# A nanobody against a DPANN class IV adenylate cyclase

The target is a class IV adenylate cyclase from the DPANN group: MAIETEAKIKINEKEFKNLIKILGKPVFFFQENIIYRLNNGMVRVREENGERIITFKGKRRKSKFKSRSEIEFKTDSGADTLRCFFESFGLSKPFIYSKRRANFNFGKCVVSLDILKGKDYFIEVEGKKENIEKCLKMLGLEKNKIEKRSYPEILQNINS

The starting nanobody, numbered sequentially rather than by an antibody scheme, is: EVQLVESGGGLVQPGGSLRLSCAASGFTISDYDMAWFRQAPGKEREFVAESLSKDFGIYGASVVGRFTMSRDDSKNTVYLQMNSLRAEDTAVYYCAAFTSYGWTPYKKYWGQGTLVTVSS

This is the structural model for those sequences.
Amino acid sequence: MAIETEAKIKINEKEFKNLIKILGKPVFFFQENIIYRLNNGMVRVREENGERIITFKGKRRKSKFKSRSEIEFKTDSGADTLRCFFESFGLSKPFIYSKRRANFNFGKCVVSLDILKGKDYFIEVEGKKENIEKCLKMLGLEKNKIEKRSYPEILQNINS
Amino acid sequence: EVQLVESGGGLVQPGGSLRLSCAASGFTISDYDMAWFRQAPGKEREFVAESLSKDFGIYGASVVGRFTMSRDDSKNTVYLQMNSLRAEDTAVYYCAAFTSYGWTPYKKYWGQGTLVTVSS
Repeated sequence: MAIETEAKIKINEKEFKNLIKILGKPVFFFQENIIYRLNNGMVRVREENGERIITFKGKRRKSKFKSRSEIEFKTDSGADTLRCFFESFGLSKPFIYSKRRANFNFGKCVVSLDILKGKDYFIEVEGKKENIEKCLKMLGLEKNKIEKRSYPEILQNINS
Repeated sequence: EVQLVESGGGLVQPGGSLRLSCAASGFTISDYDMAWFRQAPGKEREFVAESLSKDFGIYGASVVGRFTMSRDDSKNTVYLQMNSLRAEDTAVYYCAAFTSYGWTPYKKYWGQGTLVTVSS
């Protein structure tokens, strides 16, 4: 089990275009996400690039950046089989969202440019805390507000 | 009621070009996310293209630089211009209209697809 630490920042269209100049030409892929909420975290079924990925994320830790435990694995199991599996646990009525993501290696971080709905642009910088801070400075984002909400919370307009 | 009808598929030689069309009825394309997907035999559905604005589209890695998506709001139609076609582009191409989020089930509409075969 690993700890995922990231900074998520909502960016406007001008910032998005400027970041592409710094990061290079993005290659976007389409990603569908099915979210089941748990008392102690969440489970996500993600489909991207012909792969199906199951992710558990634990309780959110209080910190400057988003930090939570994570267990993740790929599966060849079909979508209907997984739905029935989770329903057998009493997990029903998941939330579904899609996004477009492009990934970059930048500094010692993984940087993702995300497009949610329409022109809702986000950047995620994932790595160790000290490396995230350095990457944000290099990207000109050190003074931007850190978004603490998950994408499902943002899309549902939930204040966390 | 809601329909998406793809056309323009066919047999083409490698290096050739095709232009696909997707005519929408029962809704206005500006109210939805419009995208192209494709499915080759024995493979999972694959994202091909989405036009975010007249000057900005996103494309799958296998087609970037060769395919261009466009739209004509007055005809309620989206297009996929496919250039420099390769054998691996052989697939059924689907037009899709969807909202980006929702509780299950959420609205996602698919056309019946149009077959593109790239063969010498």

All structures and binding effects here are computed, and would take experiments to confirm.

## The CDR2 and CDR3 contacts

Is F56Y + K108R an upgrade? No, it is a predicted downgrade. The binder's F56, in CDR2, rests against the target's F16 and I115, whereas tyrosine keeps only F16. In CDR3, arginine preserves the salt bridge from position 108 to the target's E32. A hydroxyl may suit the greasy patch poorly, but neither mutation is tested alone.

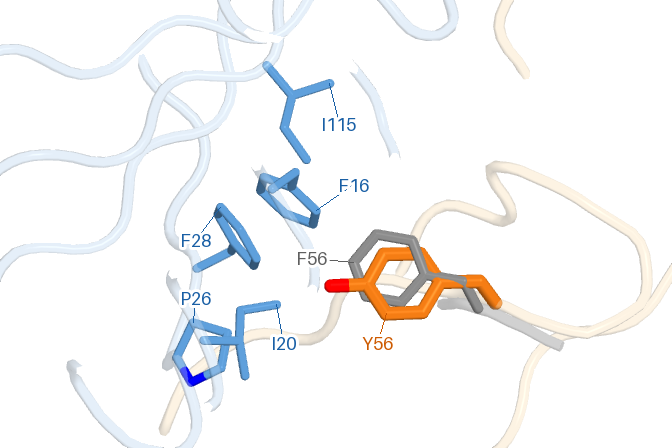
F56Y near the target's F16, F28 and I115, with the old side chain gray, the new one orange and target residues blue. Dashes in these pictures mark polar contacts in a single prediction; only those that persist from model to model count as bonds in the text.

Where does S100L land relative to the best design so far? Below it, in the prediction. The backbone of the binder's S100, in CDR3, hydrogen-bonds to both the backbone and the side chain of the target's S98. Leucine still touches the target's K117 but loses these bonds, probably because its bulk pushes the loop off the target's strand.

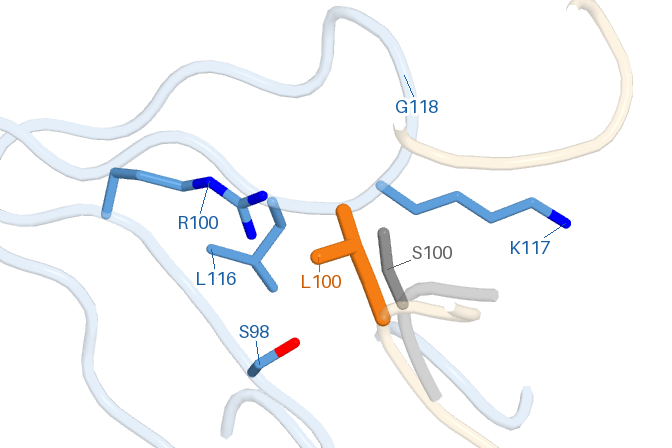
S100L with the target's S98, R100 and K117.

What is the call on L52F + Y101H: keep, cut or indifferent? Cut, since predicted binding worsens. In CDR2, phenylalanine retains the target's I115 and adds G118. In CDR3, the binder's Y101 lies against the target's F95, Y97, K117 and L155, and histidine gives up both aromatic partners. The neighboring S100 also loses contacts. The smaller, more polar ring is a plausible culprit, though L52F may contribute.

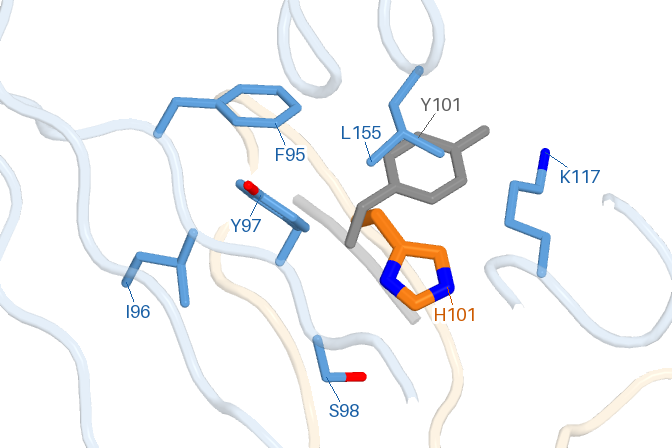
Y101H among the target's F95, Y97, K117 and L155.

## Around the target's R100

Is D33Q + L52Y an upgrade? No, the prediction is a large downgrade. The binder's D33, in CDR1, forms a salt bridge with the target's R100, and its L52 touches the target's I115. Glutamine removes the charge while tyrosine adds bulk. The variant has no reliable placement on the target, so its contacts cannot tell us which matters more.

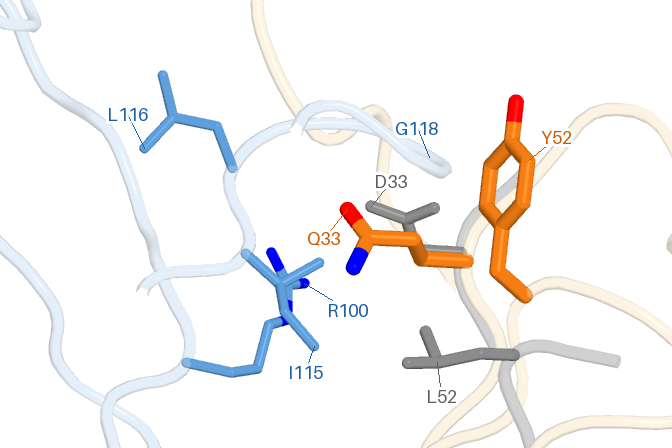
D33Q + L52Y near the target's R100 and I115, with the variant laid onto the earlier design's pose.

Where does D33L + S100T land? Far below the best design so far, as modelled. Leucine cannot pair with the target's R100, and threonine adds a branch where CDR3 meets the target's S98. Again no trustworthy pose emerges. Both trials that neutralize binder position 33 fare badly, suggesting that its charge matters, although each includes a second mutation.

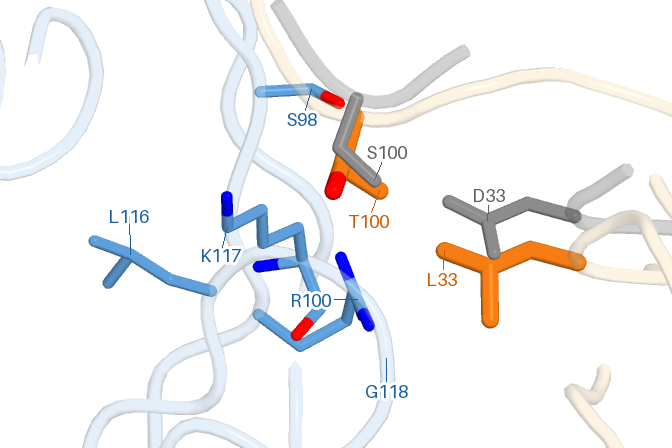
D33L + S100T beside the target's S98, R100 and K117.

Should we keep S100D, cut it or shrug? Cut it, as computed binding declines. Aspartate holds the backbone pairing with the target's S98, gains a salt bridge to its R100 and hydrogen-bonds to its K117 backbone. Like leucine, however, it loses the bond to the S98 side chain. That loss, or the cost of partly burying a charge, may outweigh the gains.

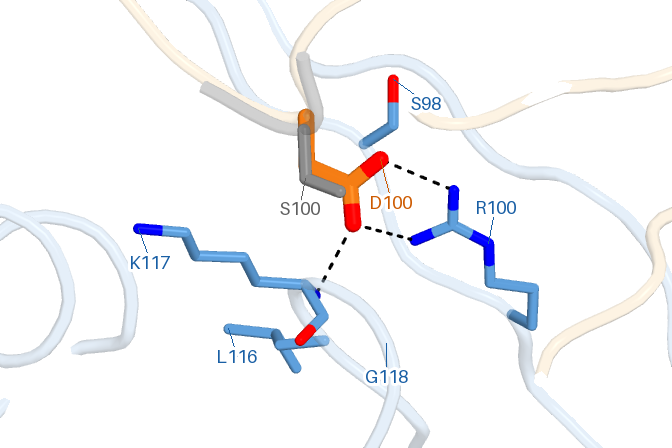
S100D with the target's S98, R100 and K117.

## The CDR3 tip and nearby loops

Is T104A an upgrade? Yes, it is a predicted upgrade, and we carry it forward. The binder's T104, in CDR3, touches the target's P94 and I96 and makes a backbone hydrogen bond with P94. Alanine drops I96 and keeps the rest. Losing a contact does not explain a gain, but perhaps a smaller side chain lets the backbone settle more comfortably.

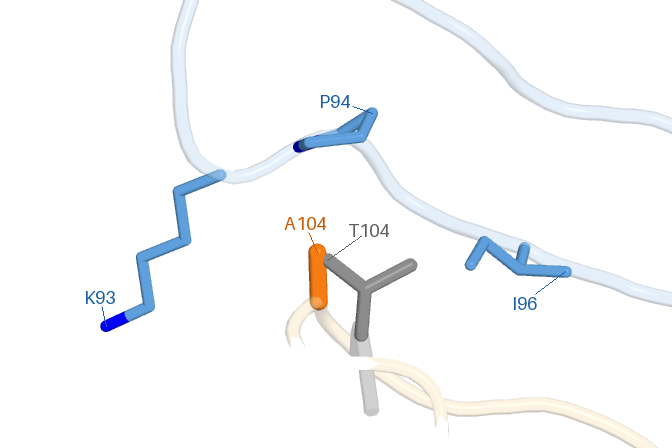
T104A beside the target's K93, P94 and I96.

Where does D33E + F56L land? It is predicted to sit above the best design so far, so both mutations stay. Glutamate preserves the salt bridge to the target's R100, with a longer reach. The binder's F56 now lies against the target's F28 and I115, which leucine only grazes. A more comfortable salt bridge or less crowding could be responsible, but we cannot divide the credit.

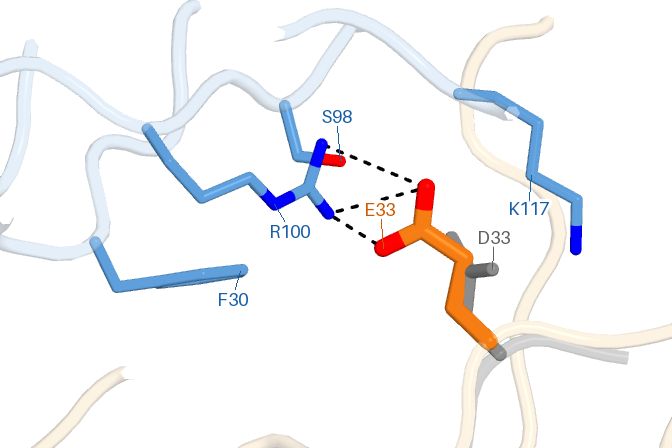
D33E with the target's F30, S98, R100 and K117.

What is the call on Y32H + Y106N? Cut, because modelled binding weakens. Binder position 32, in CDR1, has no lasting target contact with either residue. The binder's Y106, in CDR3, covers the target's I96, while the short, polar asparagine hardly reaches it. Losing that hydrophobic cover is the likelier cause, though an indirect effect of Y32H remains possible.

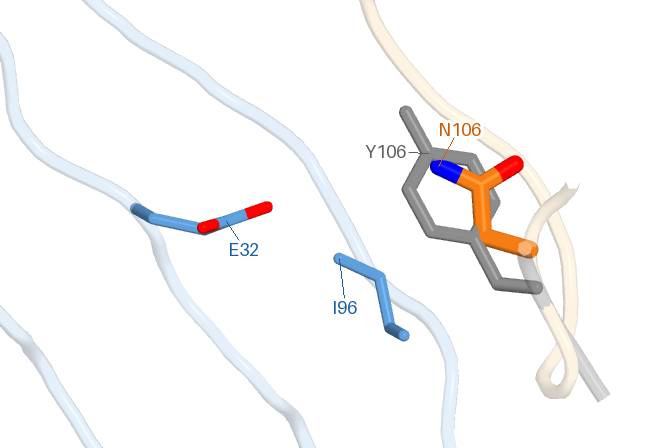
Y106N near the target's E32 and I96.

Is Y32W + I58A an upgrade? Yes, by the prediction, and both mutations join the design. Binder position 32 still makes no persistent contact. In CDR2, alanine keeps isoleucine's contacts with the target's F28 and R100 but gives up F29, and the binder's L52 leaves the target's I115. Meanwhile the binder's Y59 gains a backbone hydrogen bond with F28. Trimming position 58 may let the backbones approach, though tryptophan could also help by shaping CDR1.

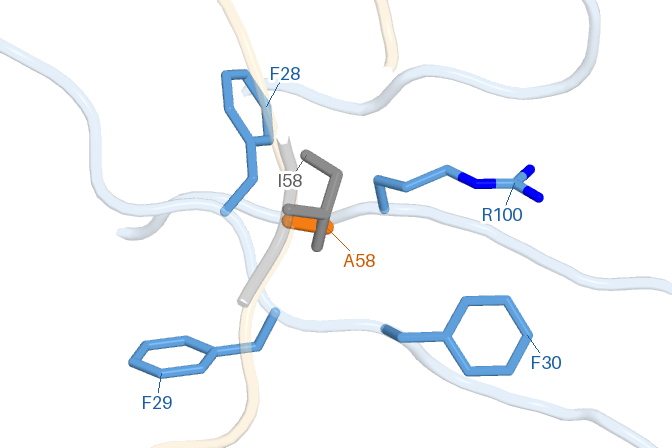
I58A with the target's F28, F29, F30 and R100.

## CDR2 and the seating of the loops

Where does L56W + F98L land? Far below the best design so far, in the prediction. The binder's L56 now nestles against the target's F16 and F28. Tryptophan leaves F28 and spreads over F16, K17, I20 and Y121. In CDR3, leucine at 98 still touches the target's F30. The pose shifts, and a salt bridge from the binder's framework E44 to the target's R52 disappears. The large ring may pry the binder aside, but F98L could share the blame.

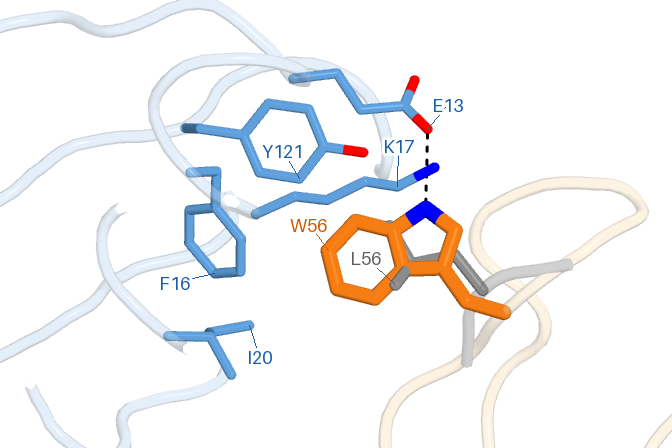
L56W with the target's F16, K17, I20 and Y121, with the old binder laid onto the new pose.

Is G57L + Y59H one to keep, cut or shrug at? Shrug, since predicted binding is about flat, and neither mutation is carried forward. Both sit in CDR2. Position 57 only skims the target's F28 as either glycine or leucine. Histidine maintains the backbone bond to F28 and adds contact with the target's F29, which the binder's V64 now also touches. These extra contacts bring no net gain.

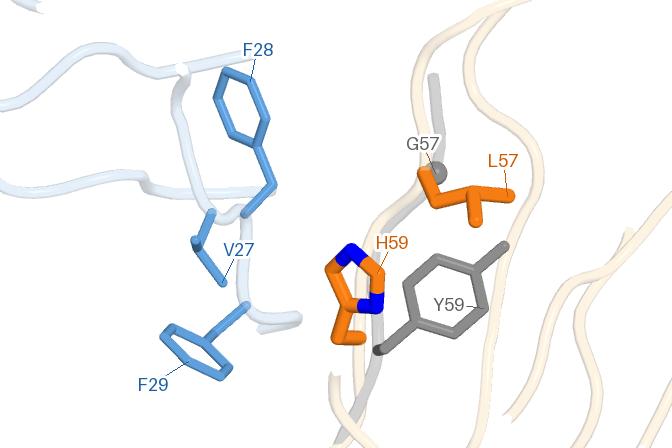
G57L + Y59H along the target's V27, F28 and F29.

Is L52N + Y59D an upgrade? No, it is a steep predicted downgrade. The binder's L52 now leans on the target's R100, whereas asparagine merely brushes the target's K117, G118 and K119. Aspartate at 59 loses the backbone bond to the target's F28. The pose moves, breaking the salt bridges from the binder's E33 and E44. Small polar residues seem unable to hold CDR2 in place here, though their effects are not separated.

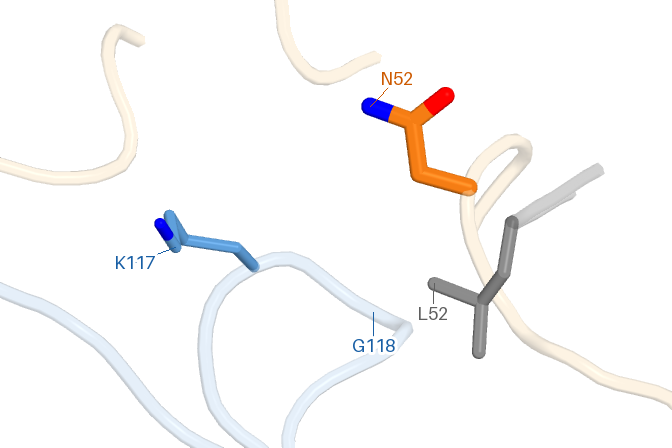
L52N near the target's K117 and G118, with the old binder laid onto the new pose.

Where does Y101L + A104V land? It is computed to fall far below the best design so far. The binder's Y101 lies against the target's F95, Y97 and L155, and its A104 against K93 and P94. Neither replacement holds a stable contact, and the backbone bonds from the binder's S100 and G102 to the target's S98 and I96 vanish too. This fits the earlier hints that 101 needs a large ring and 104 little bulk, without isolating either.

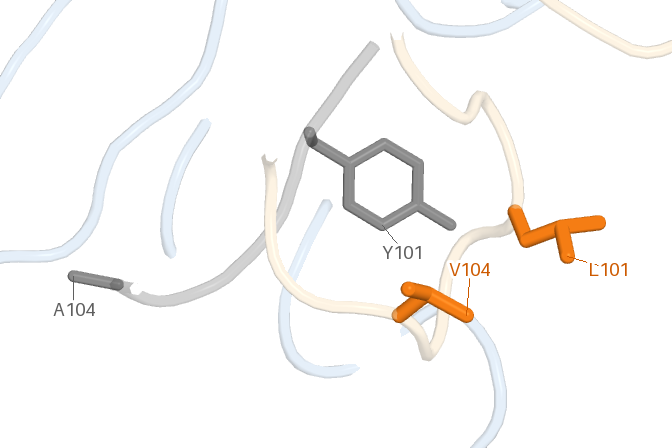
Y101L + A104V, with the old binder laid onto the new pose and no target residue close enough to draw.

What is the call on G57L alone? Cut, as predicted binding worsens sharply. Leucine, like glycine, scarcely meets the target's F28, and the only contact lost is between the binder's A104 and the target's K93. That hardly explains so large a drop. CDR2 may need glycine's backbone freedom, in which case Y59H apparently offsets the cost when the two come together.

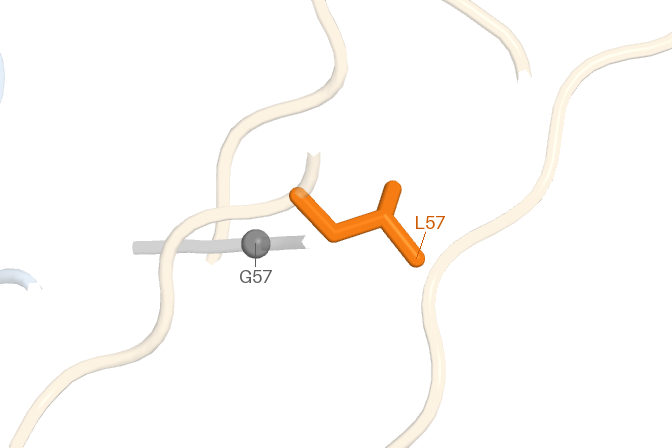
G57L, with no target residue close enough to draw.

## What this target wants from a binder

The best design overall carries Y32W + D33E + F56L + I58A + T104A. It is predicted to bind far better than the starting nanobody, with a confidently modelled interface.

Its sequence is: EVQLVESGGGLVQPGGSLRLSCAASGFTISDWEMAWFRQAPGKEREFVAESLSKDLGAYGASVVGRFTMSRDDSKNTVYLQMNSLRAEDTAVYYCAAFTSYGWAPYKKYWGQGTLVTVSS

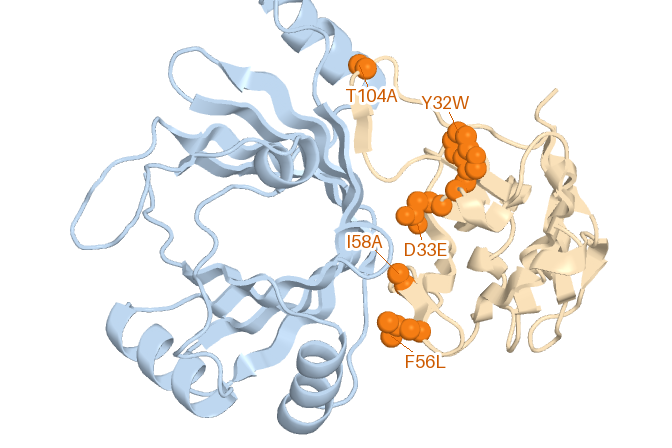
The final complex, with the target pale blue, the binder pale orange and side chains that differ from the start as orange spheres.

The predictions favor a CDR3 whose backbone pairs with the target's S98, I96 and P94, through serine at 100, glycine at 102 and a small alanine at 104. They favor aromatic side chains alongside: the binder's Y101 on the target's F95, Y97 and L155, and its Y106 on I96. The binder's W103, never varied, covers the target's P94, F95 and Q156.

They also favor an acid at binder position 33, which joins the binder's E50 in pairing with the target's R100. The binder's E44 and K108 add salt bridges to the target's R52 and E32, while its F47 and F98 meet the target's F30. In CDR2, the preferred design uses modest nonpolar residues, L52, L56 and A58, with the Y59 backbone bonded to the target's F28.

The predictions argue against enlarging binder position 100 or putting leucine at 57 on its own. From paired mutations, they also caution against neutralizing 33, shrinking 101 or 106, placing tryptophan at 56, or using small polar residues at 52 and 59.